# Designing a Minibinder for a Piscirickettsia Ankyrin Repeat Protein

A binder for this site must cover greasy side chains, satisfy any backbone polar groups it buries, and accommodate nearby charges. The target is an ankyrin repeat family protein from Piscirickettsia, and the binder is a 68-residue chain with four helices. All structures and binding effects here are computed, and however plausible they seem, none has been measured.

Target sequence: MDQVVEDTQKSFEFLLKLAKSNKGPALEKFVEKHKKLLKQRGEDQLTPLQLAICSGSIETALLFMQYGGLPALRAKFYSQKNKSSIIHYCLARGWDTIKSEHSKLSFGAFIQAAAPIMGERLFALRDIYGINPLGVAVFSGQAVATKFLLGLEFCKTTMVKHEYELVTKLREAR

Starting binder: MDEAVREALRIHERVVEAMVRGSPEVVVHFEELKAAYRGLSPEQQEEFVRRIRKTAPIIANYMEQFVR

A model of the two together, with the target as the first chain:
């Protein structure tokens, strides 16, 4: 019992080291073997995926998302008091931003890979201000991010319908 | 109503229409809206927010909290 717990904890700590160093791709078989640990949180309340994103380890984040799937993407992001998701975080950092010298990929590259896994849920993510990822991109003036999000097929079914319906009603009342 | 507030309201309509259509031009229109809003006096800004809050509460909240 105690030895199994220690071995599991050592494996989890190694996943966190991969997250900080962006060395996940070099050790993909290790990540696959321990994929159940991708939902575990360290002392900072971050999952390995969340730590990878905060560290700018985008290649490793993509690998953790591959094995962690939708649950890893939807895990509560406790370091974000405004209820921002990991997608909001990536957009706030900037579509073309490459944070780590060890990464060749931007936060936008992560969003592009995450979008098909999230599906229409991508547009249902709202922070405490009610702003979804499309709103973050538009309000921050990120033209490339905005064009990408608007081009997704499922965007049309989850756009802010309330505002559309009210504009239409105002025009009809005239 | 002040013409400056009226102009900001016209820009706001273009933002909402572009959002509904899924037009990338929404980014340009929203930058124009932010500039127009910043050019308003505090009293004019309050009137602008008040006029759009029922129809565009998310934009109203954003302008009020983050655009000065």
């Amino acid at each position: 019992m105690d030895q199994v717990v220690e071995d599991t904890q050592k494996s989890f700590e190694f996943l966190l080291k991969l997250a900080k160093s962006n060395k996940g791709p070099a050790l993909e078989k290790f990540v696959e073997k321990h994929k159940k640990l991708l939902k575990q949180r360290g002392e900072d309340q971050l999952t390995p995926l969340q730590l990878a994103i905060c560290s700018g380890s985008i290649e490793t984040a993509l690998l953790f998302m591959q094995y962690g799937g939708l649950p890893a993407l939807r895990a509560k992001f406790y370091s974000q008091k405004n209820k921002s998701s990991i997608i909001h975080y990536c957009l706030a950092r900037g579509w073309d931003t490459i944070k780590s010298e060890h990464s060749k990929l931007s936060f936008g590259a992560f969003i592009q890979a995450a979008a098909p896994i999230m599906g229409e849920r991508l547009f249902a993510l709202r922070d405490i201000y009610g702003i979804n990822p499309l709103g973050v991109a538009v309000f921050s003036g990120q033209a490339v991010a905005t064009k990408f999000l608007l081009g997704l097929e499922f965007c049309k079914t989850t756009m802010v319908k309330h505002e559309y319906e009210l504009v239409t009603k105002l025009r009809e009342a005239r | 109503m002040d013409e400056a507030v009226r102009e900001a309201l016209r820009i706001h309509e273009r933002v909402v229409e572009a959002m509904v259509r899924g037009s990338p031009e929404v980014v340009v229109h929203f930058e124009e809206l932010k500039a127009a809003y910043r050019g308003l006096s505090p009293e004019q800004q309050e009137e602008f927010v008040r006029r759009i809050r029922k129809t565009a509460p998310i934009i109203a909240n954003y302008m009020e909290q983050f655009v000065r």

At the start, binder residues F30, I58, I59 and Y62 gather around target F139, whose backbone hydrogen-bonds to binder K34 and Y62. Binder E13 forms a salt bridge with target R174. Each candidate is made from the baseline, the best design so far, and compared with it.

Candidate 1. The mutations I58L and I59L replace neighbouring helix 4 isoleucines that both rest against target F139. The pair is flagged as probably binding far more loosely than the baseline. No reliable complex emerges. Leucine has the same volume as isoleucine but branches farther from the backbone, so shape may matter at one or both positions.

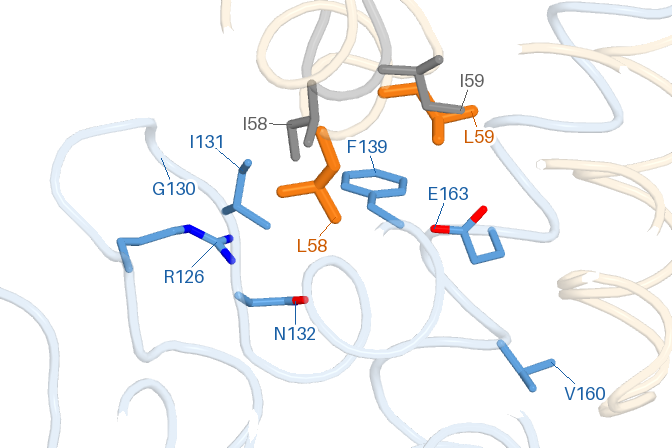
I58L and I59L near target I131, F139 and E163, with old side chains in gray, new ones in orange and target residues in blue. Throughout, dashed lines are the polar contacts of just the one model drawn; the discussion ignores those that don't recur across predictions.

Candidate 2. V20A shortens a helix 1 contact with target Y164, while I58F and Y62F alter residues on target F139, including the tyrosine bonded to its backbone. The model estimates that binding is greatly diminished, and it cannot place the binder with confidence. Phenylalanine lacks tyrosine's hydroxyl and is bulkier than isoleucine, so a lost hydrogen bond and crowding are both possible causes.

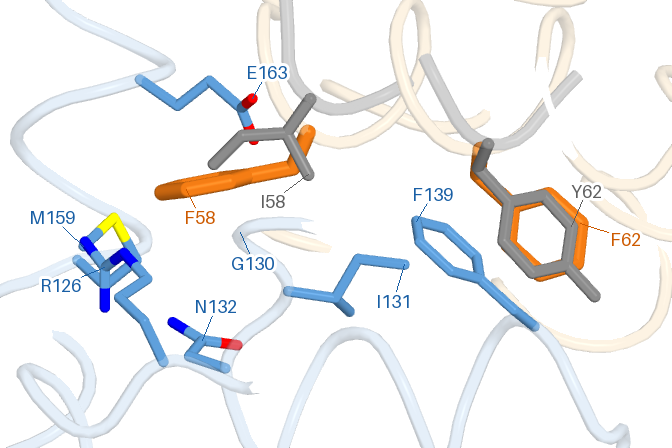
I58F and Y62F beside target I131, F139 and E163.

Candidate 3. P24I changes a helix 2 proline touching target K147. In helix 4, I58S and Q65H change residues touching target F139 and Y129, respectively. The predicted call is better binding, and all three mutations enter the baseline. I24 spreads across target A143, T146 and K147, S58 meets target I131, and H65 stays on Y129. Binder N61 now lies against Y129 and hydrogen-bonds to its backbone, while binder V20 gains target V167 and binder V27 loses A143. Broader coverage at 24 and a smaller side chain at 58 may let the helices settle more closely, though neither effect is isolated.

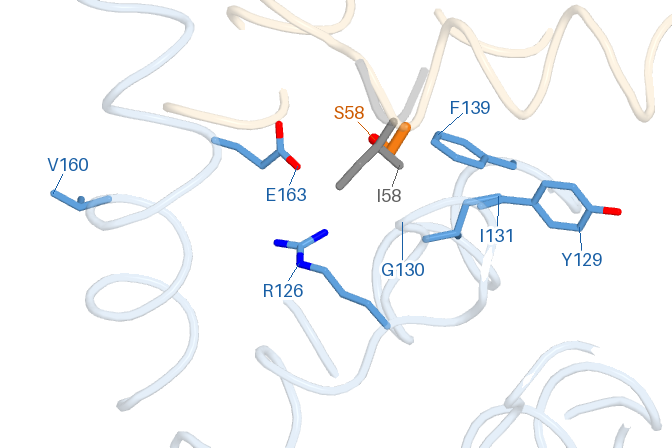
I58S among target Y129, I131 and F139.

Candidate 4. K34E and Y62L replace the residues bonded to the target F139 backbone, with Y62 also touching I131. T55W enlarges a helix 3 contact with target L170. This variant is dropped, with much poorer predicted binding. Its position on the target is unresolved. Neither glutamate nor leucine normally donates a side-chain hydrogen bond, which could explain the loss, as could tryptophan's bulk.

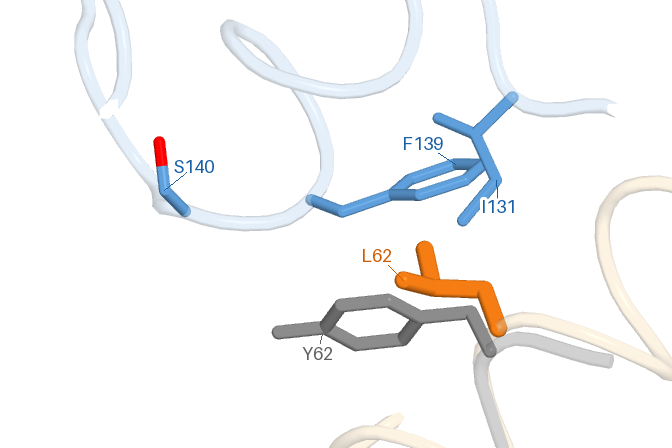
Y62L laid onto the earlier design's pose, near target I131, F139 and S140.

Candidate 5. V16I lengthens a helix 1 residue touching target V167, and F66Y adds a hydroxyl to a helix 4 ring touching target Y129. The pair is likely a setback for predicted binding. Both new residues keep the same partners, so the contacts do not explain the decline.

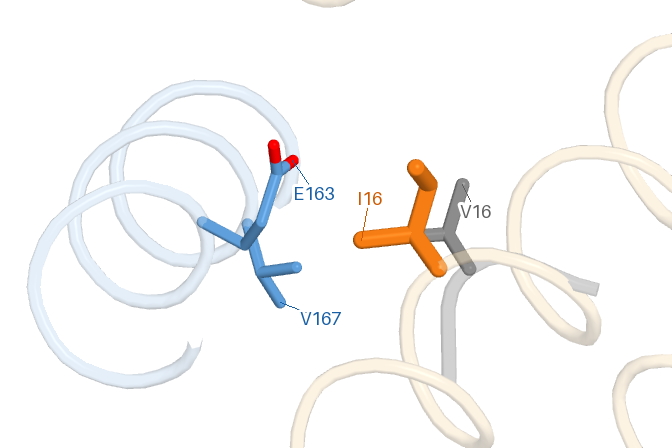
V16I beside target E163 and V167.

Candidate 6. E17R reverses a helix 1 charge that grazes target R171. V26I enlarges a helix 2 contact with target V138, and P57S replaces a helix 4 proline brushing target Y129 and L166. With these included, the binder is expected to fall far short of the baseline. No dependable arrangement is found. Charge repulsion, crowding or the loss of proline's rigidity could each contribute.

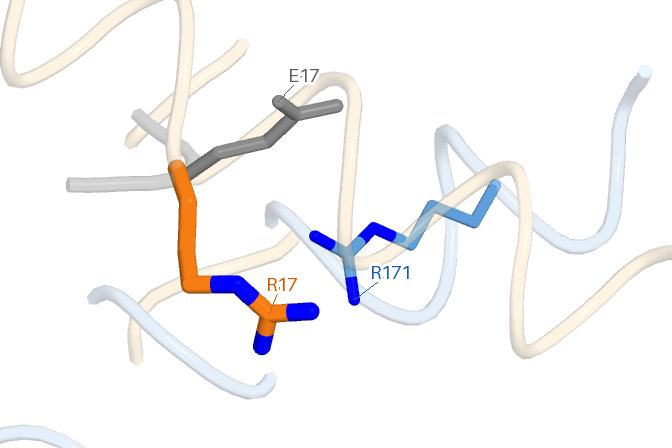
E17R laid onto the earlier design's pose, near target R171.

Candidate 7. I24F puts a ring where isoleucine covers target A143, T146 and K147, and K34G removes the side chain bonded to the target F139 backbone. The pair is flagged as probably far weaker in binding. The complex is too uncertain to inspect. Glycine gives up the lysine's bond and tends to destabilize helices, while the ring may fit poorly.

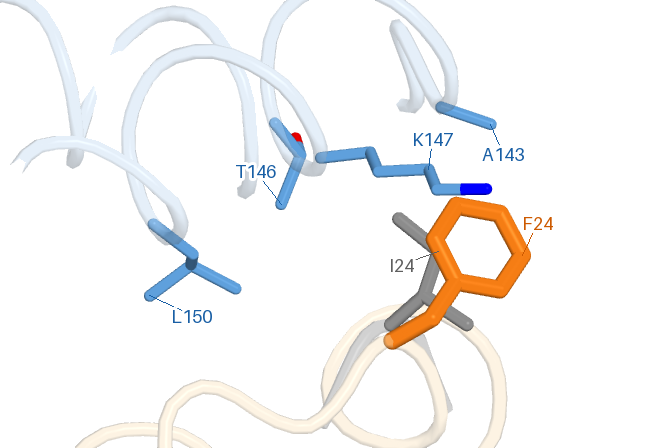
I24F against target A143, T146, K147 and L150.

Candidate 8. M19V shortens a helix 1 residue touching target M159. Y62W replaces the tyrosine that contacts target I131 and F139 and bonds to the latter's backbone. The model estimates a steep fall in binding. W62 keeps both neighbours but loses the hydrogen bond, V19 meets target E163, and binder T55 leaves target L170. An aromatic ring alone may be insufficient at 62, although M19V could share the blame.

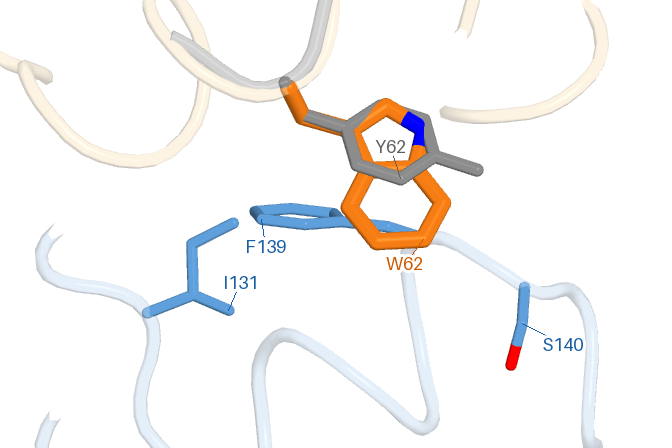
Y62W beside target I131, F139 and S140.

Candidate 9. V20A trims a contact with target Y164 and V167, and I24R changes the residue covering target A143, T146 and K147. N61D alters the helix 4 asparagine bonded to the target Y129 backbone. The predicted call is much worse binding, with no credible complex. Arginine would bring positive charge near K147, and aspartate lacks asparagine's donor group, so either might be responsible.

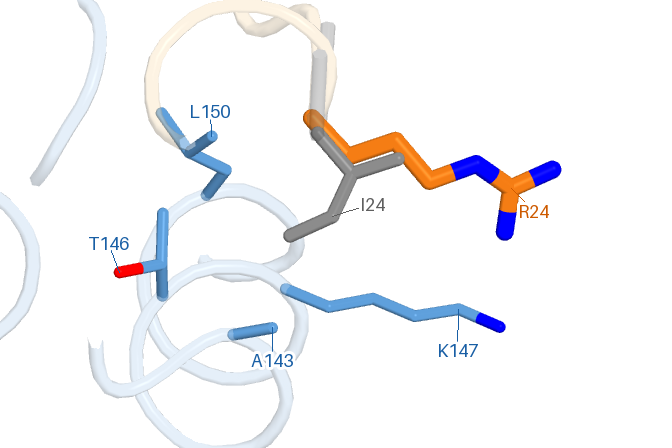
I24R near target A143, T146, K147 and L150.

Candidate 10. M19F changes the contact with target M159, while F30D replaces a helix 2 ring lying on target V138 and F139. This variant is set aside, as its computed binding is far poorer. The model settles on no clear placement. Burying a carboxylate against hydrophobic side chains is costly, making F30D the more natural suspect.

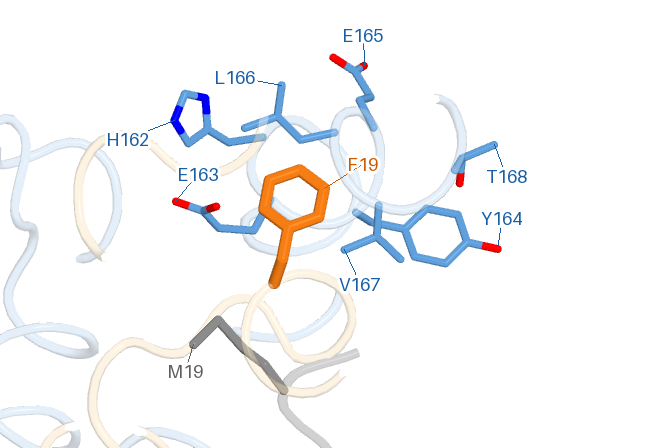
M19F laid onto the earlier design's pose, near target E163, Y164, L166 and V167.

Candidate 11. E17R again replaces the glutamate at the edge of target R171, this time with H65K, which changes the ring touching target Y129. The pair is likely a step backward in predicted binding. R17 sits close to the like-charged R171, K65 stays on Y129, and binder V20 loses target V167. Repulsion is a reasonable explanation, but losing the histidine ring may also count.

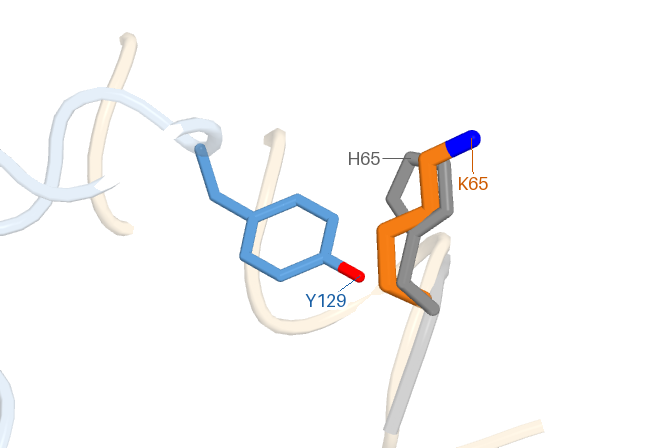
H65K beside target Y129.

Candidate 12. L40M and A56T change loop residues, neither of which has a consistent target partner in the baseline. With both included, the binder is expected to outbind the baseline, and both are carried forward. Neither new side chain makes lasting contact either. The contacts leave the gain unexplained, though an effect on the binder's own shape is possible.

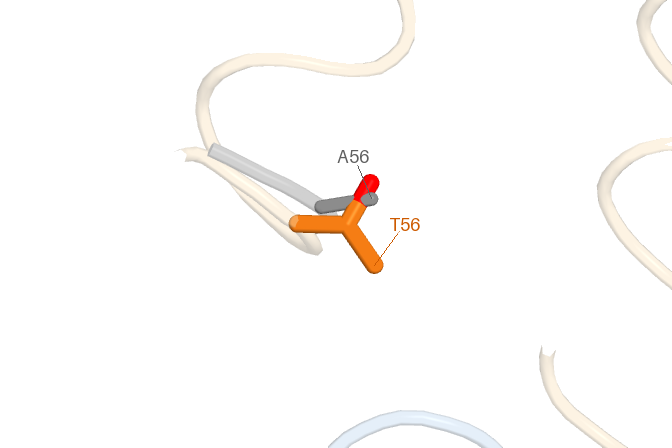
A56T, with no target residue close enough to be drawn.

Candidate 13. E13V removes the helix 1 glutamate paired with target R174, E17I replaces the one skimming target R171, and F30M changes the ring on target V138 and F139. The trio is flagged as probably binding much more loosely. V13 merely brushes target L170, I17 has no regular partner, and M30 keeps the ring's neighbours. Binder V16, V20 and S58 lose target V167, Y164 and I131, respectively, while binder V27 regains A143. Losing the salt bridge may loosen helix 1, although methionine could also fill its place less well.

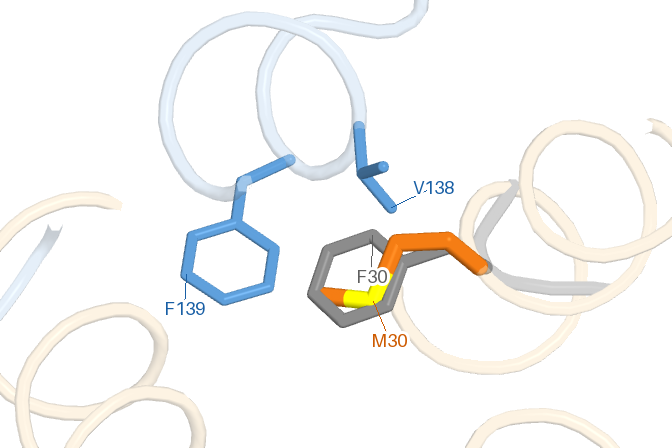
F30M against target V138 and F139.

Candidate 14. T55V changes the contact with target L170. It comes with E46R in helix 3 and M63L in helix 4, at positions without stable target contacts. The model estimates essentially unchanged binding, so the baseline stands. V55 touches target L166 as well as L170, while R46 and L63 remain unengaged. Valine resembles threonine in shape, which may explain its easy accommodation.

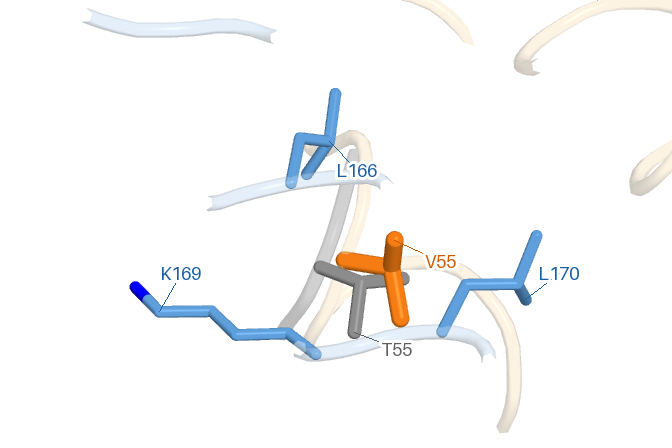
T55V near target L166, K169 and L170.

Candidate 15. M19Y replaces a methionine that now touches target V138, V20A trims the valine now on target E163 and Y164, and T55V again changes the L170 contact. The predicted call is no real difference, and none is retained. Y19 reaches target L134, M159 and E163, A20 keeps only E163, and V55 stays on L170. Since V20A is tolerated here, it seems less likely to have caused the losses in candidates 2 and 9.

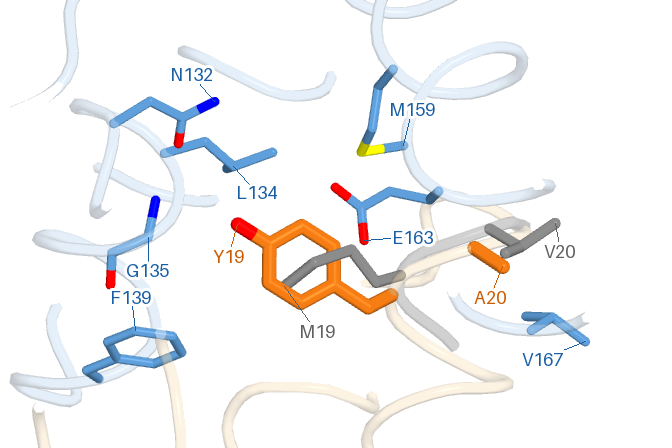
M19Y and V20A among target L134, M159, E163 and V167.

Candidate 16. E17Y replaces the glutamate bordering target R171, while K34F and Y62F replace both residues bonded to the target F139 backbone. This variant is dropped for much weaker predicted binding. No trustworthy complex appears. Phenylalanine can supply neither bond, so the backbone's polar groups may be left covered but unsatisfied.

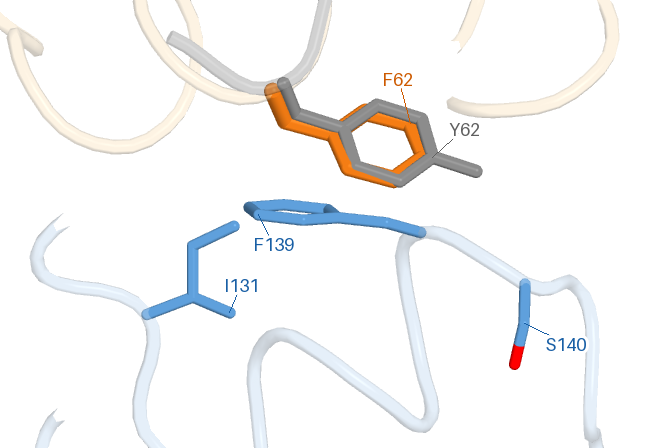
Y62F laid onto the earlier design's pose, near target I131, F139 and S140.

Candidate 17. M19Y and T55V alter the contacts with target V138 and L170, this time leaving binder V20 intact. The pair is likely a wash for predicted binding and is not adopted. Y19 meets target L134 and L166, and V55 meets target K169 and L170. Binder V20 trades target Y164 for L166, and binder V16 loses target V167. The new contacts may simply offset the lost ones.

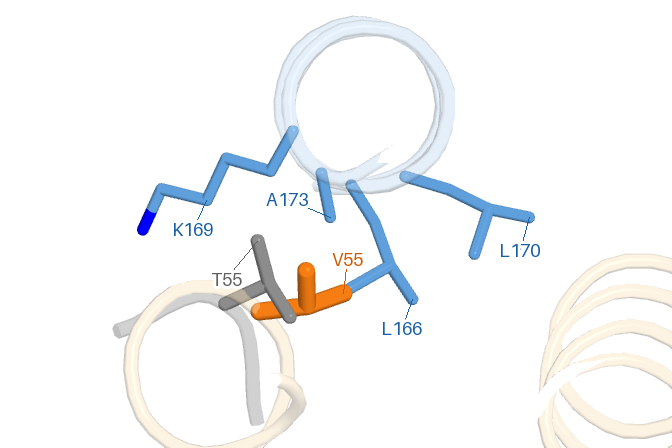
T55V beside target L166, K169, L170 and A173.

Candidate 18. D2S changes a loop residue with no persistent target contact, alongside M19Y and T55V at the V138 and L170 contacts. With these included, the binder is expected to track the baseline closely, so the baseline remains. S2 finds no steady partner, and the contacts resemble those of candidate 17, with Y19 also reaching target M159. That comparison suggests D2S itself does little.

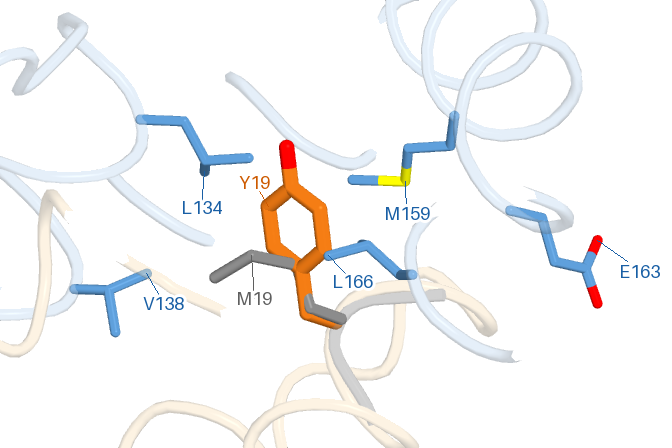
M19Y among target L134, V138, M159, E163 and L166.

The best design is candidate 12, which carries P24I, L40M, A56T, I58S and Q65H. Its interface is modelled with confidence, and it is predicted to bind far better than the starting design.

Final binder: MDEAVREALRIHERVVEAMVRGSIEVVVHFEELKAAYRGMSPEQQEEFVRRIRKTTPSIANYMEHFVR

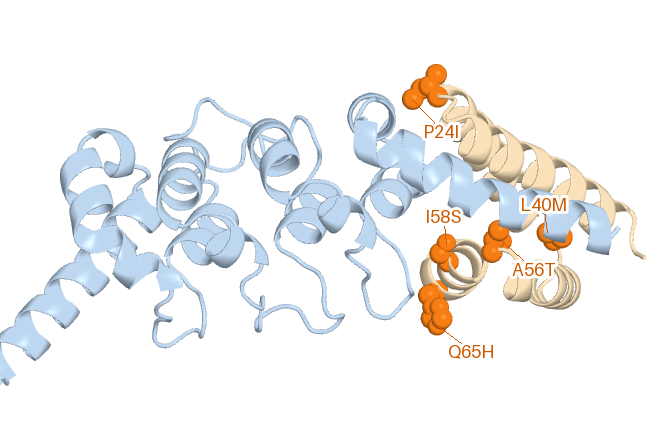
The whole final complex, with the target in pale blue, the binder in pale orange and side chains that differ from the start as orange spheres.

The predictions favor a closely fitted hydrophobic surface around target V138 and F139, supplied by binder V26, F30 and I59, with K34 and Y62 hydrogen-bonding to the F139 backbone. Every candidate that replaces either bonding residue fares far worse, though always alongside other mutations. Around that centre, they favor isoleucine at binder 24 for target A143, T146 and K147, and a small serine at 58 beside target I131. Target Y129 is served by the amide of binder N61 and the rings of H65 and F66, and target R174 by the negative charge of binder E13.

Binder 19, 20 and 55 appear to allow some variation, including tyrosine, alanine and valine, respectively, without predicted gain. The predictions argue against positive charge facing target R171 or K147, a carboxylate against V138 and F139, and any substitution that preserves bulk while sacrificing a hydrogen bond to the target's backbone.